Reshaping a nanobody against an AbiEii/AbiGii family protein

Our target is a nucleotidyl transferase AbiEii/AbiGii toxin family protein from an Actinomycetes bacterium: MARQRTQPRFDPYGTLAALERERVTYIVIGAFARVIHGADEITRGIDLTPSTREENLRRLDLALEAINANRPDGREPSLQTTDFDAERVVEVSSDFGEVKIVPYPEGTRGYDDLRRAVTREPIGHGLRPSIASPGDLARMLSALGRERDIPKLLAMRRLIELDRGWTIER

We start from this nanobody, numbered sequentially along its chain: EVQLQASGGGLVQPGGSLRLSCAASGIILSDALVSWYRQAPGKQREVVATILNNGSTHYQDSVEGRFTISRDMAKNTVYLQMNSLKPEDTAVYFCNALVIGRSIGSYWGQGTQVTVSS

The two are predicted to dock like this:
């Protein structure tokens, strides 16, 4: 009987390190971004909004190759040739967990919209990725219009208050 | 300048009903996630009911089936209809509007007292 071995679990450091190594321009969104801002959620993947410039998509494809990321059918991601109007979310599985590429999250105009309010957050391991603001994360959740997301939106209310009023009187 | 005005609280017997109103100026409530919160003496403020800008609703388990959140877009007002009231519903009730969009913010109304007592 094989001994229980630790299955690879979600390791955001591996994914983000590969993106930084290839100098990909991206913004972390979704549940992982909310957790970085202090939300109490469990996530098994990273959602990203990349710049859709041709060169950046090339760099992103290289980073995804480096972490052995594949689509559900086993194909390479091939983001350079993906029609994002037809495939709004590209989901891949990698050595470090799931990655969702979402160039145009609901309620946004994509990278150029979100970048106006990003913050660079230290998450350890020398990494400081660009994270969507609490307000923009709430905007994306709200645009989905799902009742099941209401508790997440209520949790974001506090984070939005902290972001707007995080000036502690001395 | 954003203002939320909560009203409609009062003293009522168990089993009775009240309707709370949260009227807004300076924001459009149909662009907001609007919640009613309550805070009983010595307890933390808790969310009771929420309505999304698309009309979807969510309720705390203890009030589901008894409370109904609704809105009147023409009056820029959100309501909380409270039926089958229990002593445990006694609290100060607050409305909150979370504006989501280009102008992002959280706004609180002043509280209105609800007392359920025989």
């Amino acid at each position: 009987m094989a001994r229980q071995r630790t299955q690879p679990r979600f390791d955001p450091y591996g994914t983000l390190a590969a993106l930084e190594r290839e100098r990909v321009t991206y913004i972390v969104i979704g549940a992982f971004a909310r957790v970085i801002h202090g939300a109490d959620e469990i996530t098994r993947g990273i959602d990203l909004t990349p710049s859709t410039r041709e060169e950046n998509l090339r760099r992103l494809d290289l980073a995804l190759e480096a972490i052995n990321a594949n689509r559900p059918d086993g194909r390479e991601p091939s983001l350079q040739t993906t029609d994002f109007d037809a495939e709004r979310v590209v989901e891949v599985s990698s050595d470090f967990g799931e990655v969702k590429i979402v160039p145009y999250p609901e309620g946004t105009r994509g990278y150029d919209d979100l970048r106006r309010a990003v913050t660079r957050e230290p998450i350890g391991h020398g990494l400081r990725p660009s994270i969507a603001s609490p307000g923009d994360l709430a905007r994306m959740l709200s645009a989905l219009g799902r009742e099941r997301d209401i508790p997440k939106l209520l949790a974001m209310r506090r984070l939005i208050e902290l972001d707007r009023g995080w000036t502690i009187e001395r | 300048e954003v203002q939320l005005q909560a009203s409609g609280g009062g003293l009522v017997q168990p089993g009775g009903s009240l309707r709370l109103s949260c009227a807004a100026s300076g924001i459009i409530l149909s662009d907001a996630l609007v919640s009613w919160y309550r805070q009983a003496p010595g307890k933390q403020r808790e969310v009771v009911a929420t309505i999304l800008n698309n009309g979807s609703t969510h309720y705390q388990d203890s009030v589901e089936g008894r409370f109904t959140i609704s809105r009147d877009m023409a009056k820029n007002t959100v309501y909380l209809q409270m039926n089958s009231l229990k002593p445990e519903d006694t609290a100060v009730y607050f409305c909150n509007a979370l504006v989501i969009g280009r102008s992002i913010g959280s706004y609180w109304g002043q509280g209105t007292q609800v007392t359920v007592s025989s």

Every structure and binding effect we discuss is computed, and none is measured.

We begin with the T57G+S106E variant, and the predicted verdict is detrimental. In the binder's CDR2, Thr57 only grazes the target, while Ser106 in CDR3 hydrogen-bonds to target Glu161. The variant has no reliable pose, but we can infer that glutamate puts one negative charge against another. The starting design remains the parent, our best so far.

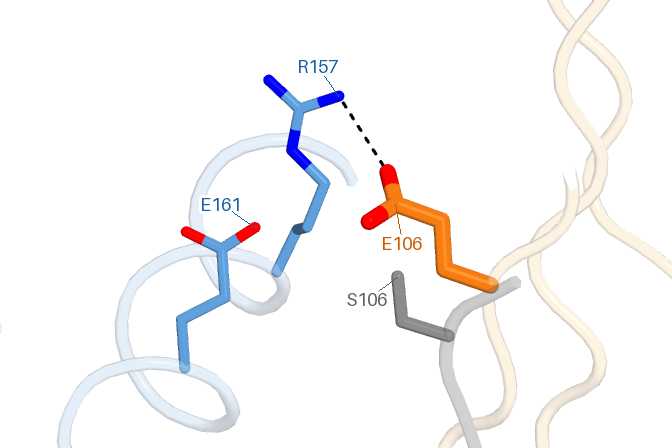
Here is S106E near target Arg157 and Glu161, with the old side chain gray, the new one orange and target residues blue. Here and below, any dashes link polar atoms that lie close in one sampled model; the discussion ignores those that don't recur across predictions.

If we introduce I100M+G101L, we see about the same predicted binding. In CDR3, methionine rests against target Ala138, Arg139 and Ser142 just as isoleucine does, so this patch seems to accept either hydrophobic side chain. Next door, leucine gives up the glycine's faint touch on target Arg139 and finds no lasting partner. We keep the parent.

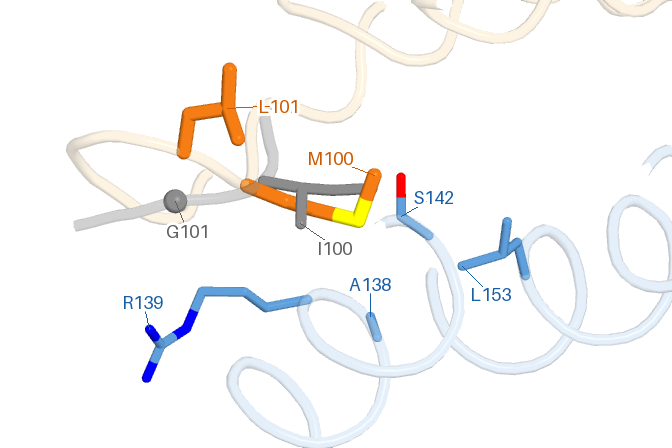
I100M+G101L is shown with target Ala138, Arg139, Ser142 and Leu153.

Our next trial, T57V+S106Y in the binder, greatly weakens predicted binding. Valine removes a hydroxyl at the fringe of the interface, and tyrosine replaces the small serine beside target Glu161. The ring may be too large to preserve that hydrogen bond, though we have no dependable pose to check.

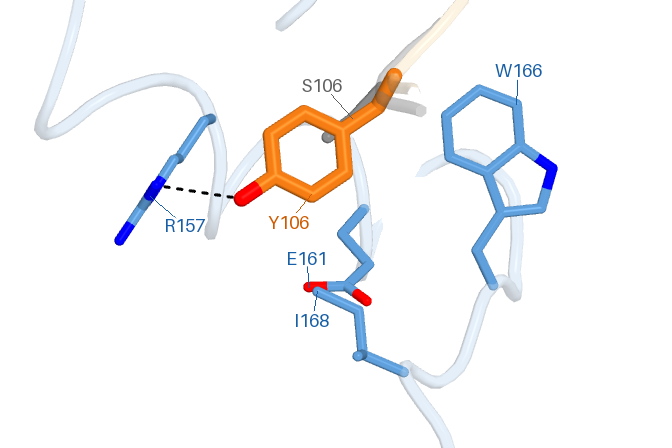
S106Y appears with target Arg157, Glu161, Trp166 and Ile168.

Adding L52M+I104L to the binder should make binding tighter, by our predictions. Met52 in CDR2 keeps the leucine's contacts with target Gly145 and Ile150. In CDR3, Ile104 lies against target Gly135 and Ile160, with a backbone hydrogen bond to Arg164. Leucine lacks that bond but also reaches target Pro134, Ala138 and Met156, suggesting a better fit to this nonpolar patch. Meanwhile, binder Arg102 gains salt bridges to target Asp113 and Asp136, although it nears the like-charged Arg139. We cannot divide the credit, and both substitutions enter the new parent.

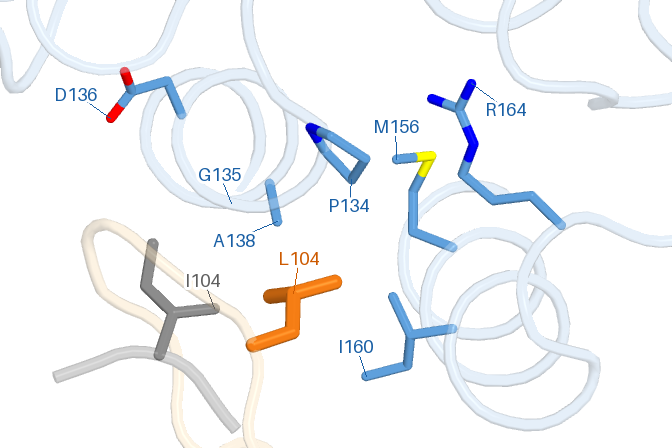
I104L is shown among target Pro134, Gly135, Ala138, Met156, Ile160 and Arg164.

For the S35K+H58G variant, the computed verdict is strongly detrimental. The parent's Ser35, in CDR1, brushes target Leu154, and its His58, in CDR2, leans on target Ile150 and Pro151. Neither replacement holds a steady contact, and the nanobody sits differently. Losing the ring, accommodating a long charged lysine, or both could be responsible.

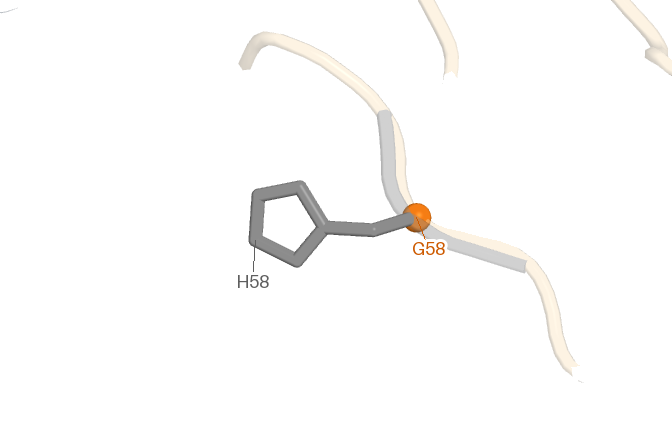
H58G is shown with the old binder laid onto the new pose, and no target residue near enough to draw.

If we introduce S103T+S106G, we see much looser predicted binding, with no trustworthy pose. Both sit in CDR3, where Ser103 only skims target Gly135. Glycine at 106 removes the hydroxyl that bonds to target Glu161 and may loosen the loop, which suggests that being small is not enough here.

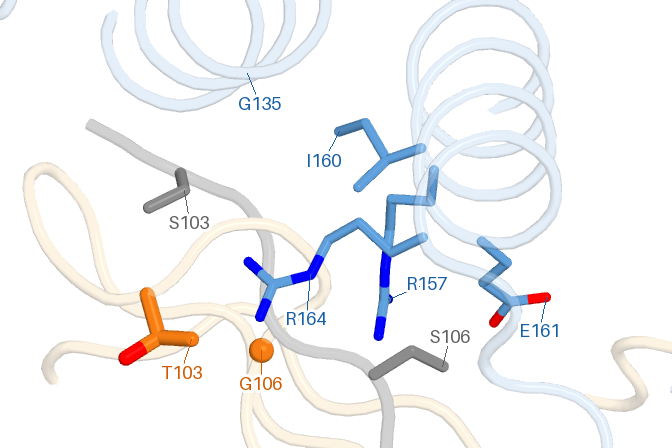
S103T+S106G appears with target Gly135, Arg157, Ile160, Glu161 and Arg164.

A pair of tyrosines, S35Y+N96Y in the binder, sharply weakens modelled binding. In the parent, Ser35 lightly touches target Leu154, and Asn96 in CDR3 just reaches target Arg157 and Glu161. Light contact need not mean spare room, and two rings may crowd this face. No convincing pose emerges to tell us.

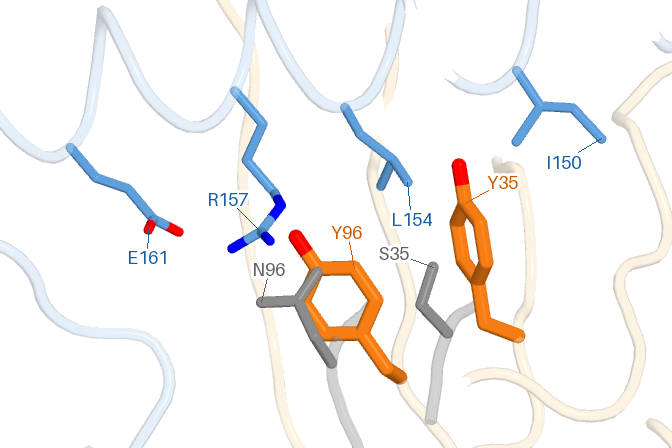
S35Y+N96Y is drawn with target Ile150, Leu154, Arg157 and Glu161.

Adding R102L+S106W is expected to make binding far weaker. In CDR3, Arg102 forms salt bridges with target Asp113 and Asp136 and hydrogen-bonds to the Asp113 backbone, none of which a leucine side chain can do. Tryptophan puts a bulky ring where serine meets target Glu161. Either change could explain why the variant cannot be placed reliably.

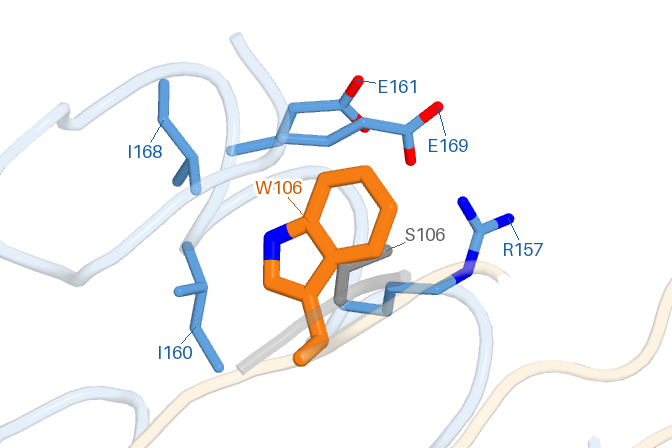
S106W is shown with target Arg157, Ile160, Glu161, Ile168 and Glu169.

We assess S35G+I100R, and the predicted verdict is severely detrimental. Glycine removes the small side chain near target Leu154. Arginine brings a positive charge to where binder Ile100 nestles against target Ala138, Arg139 and Ser142. Repulsion from that target arginine would fit the apparent tolerance of neutral methionine, but we have no firm pose to support it.

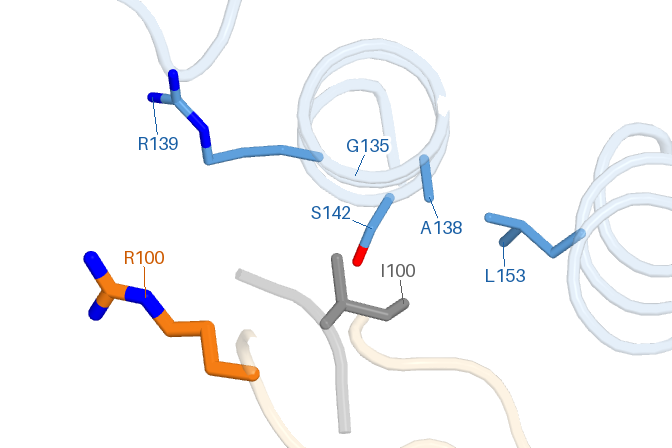
I100R, with the variant laid onto the parent's pose, appears near target Ala138, Arg139 and Ser142.

If we introduce M52Y+L98W, we see far looser predicted binding. The parent's Met52 rests on target Gly145 and Ile150, and its Leu98, in CDR3, lies against target Arg157. Both give way to larger, more rigid aromatic side chains. Crowding is a reasonable guess, but without a credible pose we cannot say at which site.

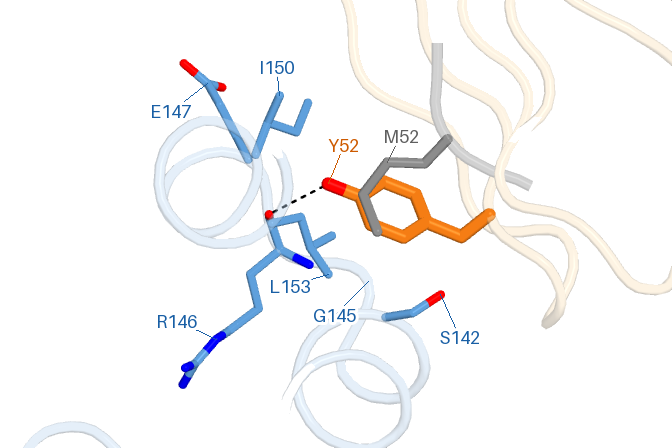
M52Y is shown with target Ser142, Gly145, Glu147 and Ile150.

Replacing two serines, S35G+S103R in the binder, weakens predicted binding. Their slight contacts with target Leu154 and Gly135 fall away. Binder Thr50 picks up target Leu154 and binder Asn53 bonds to target Ser142, but binder His58 leaves target Pro151. This mixed exchange does not clearly explain the decline. Still, S35G fares less badly here than with I100R, which adds to our suspicion of arginine at 100.

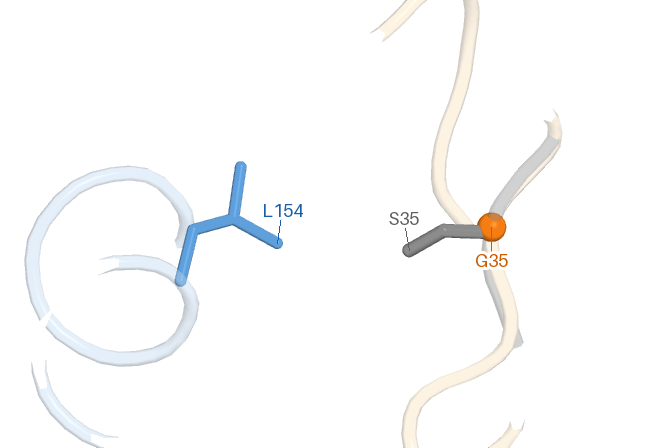
S35G is shown beside target Leu154.

Adding S56T+H58K to the binder is predicted to make binding tighter. Both positions are in CDR2. Thr56 keeps the serine's contact with target Glu147 and adds a hydrogen bond to the backbone of target Gly145. Lys58 covers target Ile150 and Pro151, as histidine does, and extends to Glu147. Its hydrocarbon stem may suit the nonpolar pair and its charge the acidic neighbor, though no salt bridge appears. Elsewhere, binder Asn53 gains a hydrogen bond to target Ser142, while binder Arg102 loses its bridge to target Asp136 and approaches target Arg109. Neither substitution is tested alone, and we carry both into the new parent.

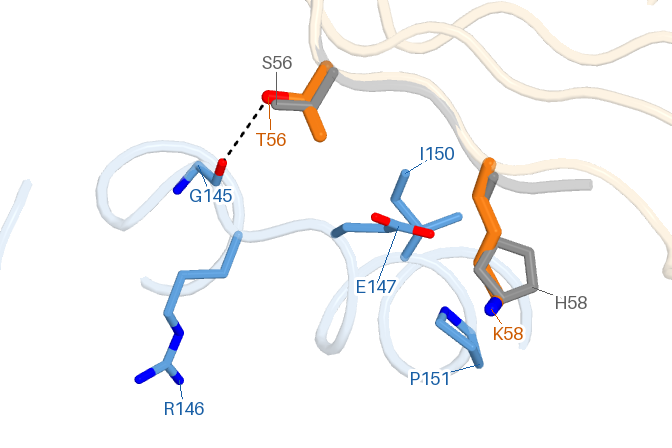
S56T+H58K appears with target Gly145, Glu147, Ile150 and Pro151.

For the K58H+S106D variant, the computed verdict is detrimental. Histidine touches the same target residues as lysine. Asp106 gains a salt bridge to target Arg157, but trades the serine's hydrogen bond for a like charge beside target Glu161. Binder Asn96 now bonds to target Arg157, while binder Leu98 slips off it. The hydrogen bonds from binder Trp108 to target Glu161 and from binder Asn53 to target Ser142 also go. The new bridge apparently does not repay these losses, though the return to histidine may contribute.

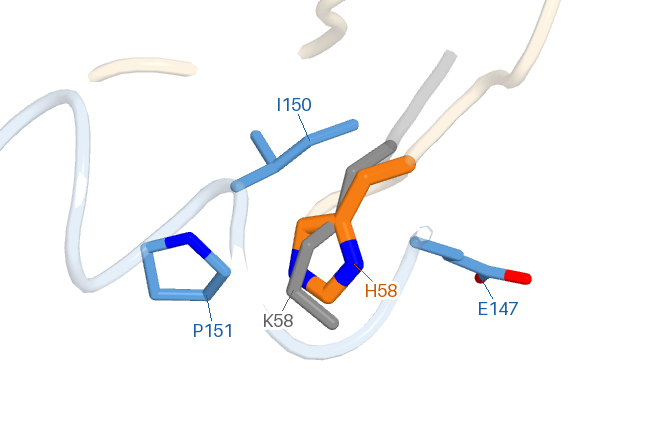
K58H is drawn with target Glu147, Ile150 and Pro151.

If we introduce L98E+L104Q, we see much looser modelled binding, and the pose becomes uncertain. Glutamate at 98 could in principle pair with target Arg157, on which the leucine rests, but target Glu161 is only a helical turn further on. Glutamine at 104 brings a polar amide to target Pro134, Ala138, Met156 and Ile160. Burying polar groups in place of leucines probably costs more than it returns.

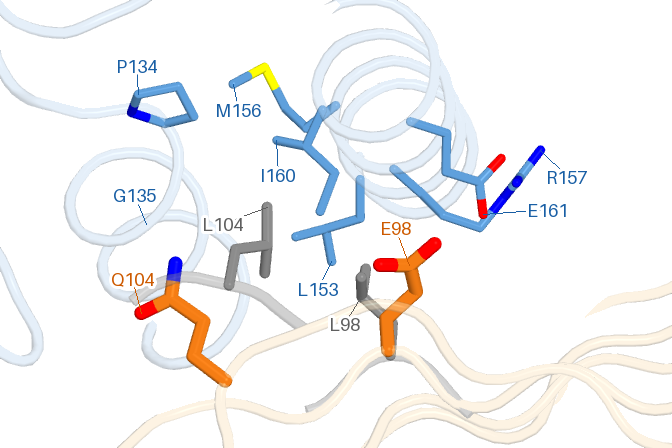
L98E+L104Q, with the variant laid onto the parent's pose, appears near target Pro134, Met156, Arg157, Ile160 and Glu161.

A nonpolar pair, T57V+N96I in the binder, weakens predicted binding. Valine grazes target Glu147 and Ile150 just as threonine does. Ile96 presses on target Arg157, which asparagine hardly reaches. However, binder Trp108 loses both its contact with that arginine and its hydrogen bond to target Glu161, and binder Leu104 leaves target Met156. One new contact seems to come at the expense of established ones, and the parent stays.

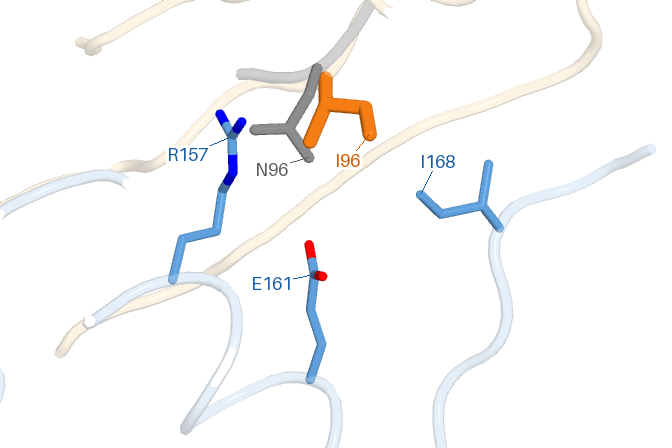
N96I is shown with target Arg157, Glu161 and Ile168.

Our best design overall carries L52M+S56T+H58K+I104L. It is predicted to bind far better than the start, with a confidently modelled interface, and this is its sequence: EVQLQASGGGLVQPGGSLRLSCAASGIILSDALVSWYRQAPGKQREVVATIMNNGTTKYQDSVEGRFTISRDMAKNTVYLQMNSLKPEDTAVYFCNALVIGRSLGSYWGQGTQVTVSS

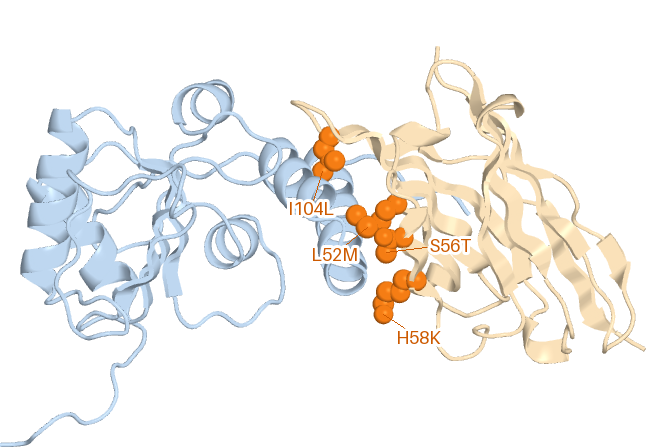
The whole final complex shows the target in pale blue and the binder in pale orange, with the L52M+S56T+H58K+I104L side chains as orange spheres.

So what does this target want from a binder? In CDR3, the predictions favor leucine at 104 on the nonpolar patch of target Pro134, Ala138, Met156 and Ile160, isoleucine or methionine at 100 beside target Arg139, and keeping arginine at 102 within reach of target Asp113. In CDR2, they favor methionine at 52, threonine at 56 and lysine at 58, which together cover target Gly145, Glu147, Ile150 and Pro151, with binder Asn53 and Asn54 supplying further hydrogen bonds.

Around target Arg157 and Glu161, the predictions favor preserving binder Tyr37, Leu98, Trp108 and the small hydroxyl side chain of Ser106. Every pair that replaces that serine fares worse, whether with an acid, a ring or glycine. They also argue against replacing binder Ser35, against rings at 52, 96 and 98, glycine at 58, and charged or polar side chains at 98, 100 and 104. Because all our substitutions come in pairs, each preference at a single position remains an inference.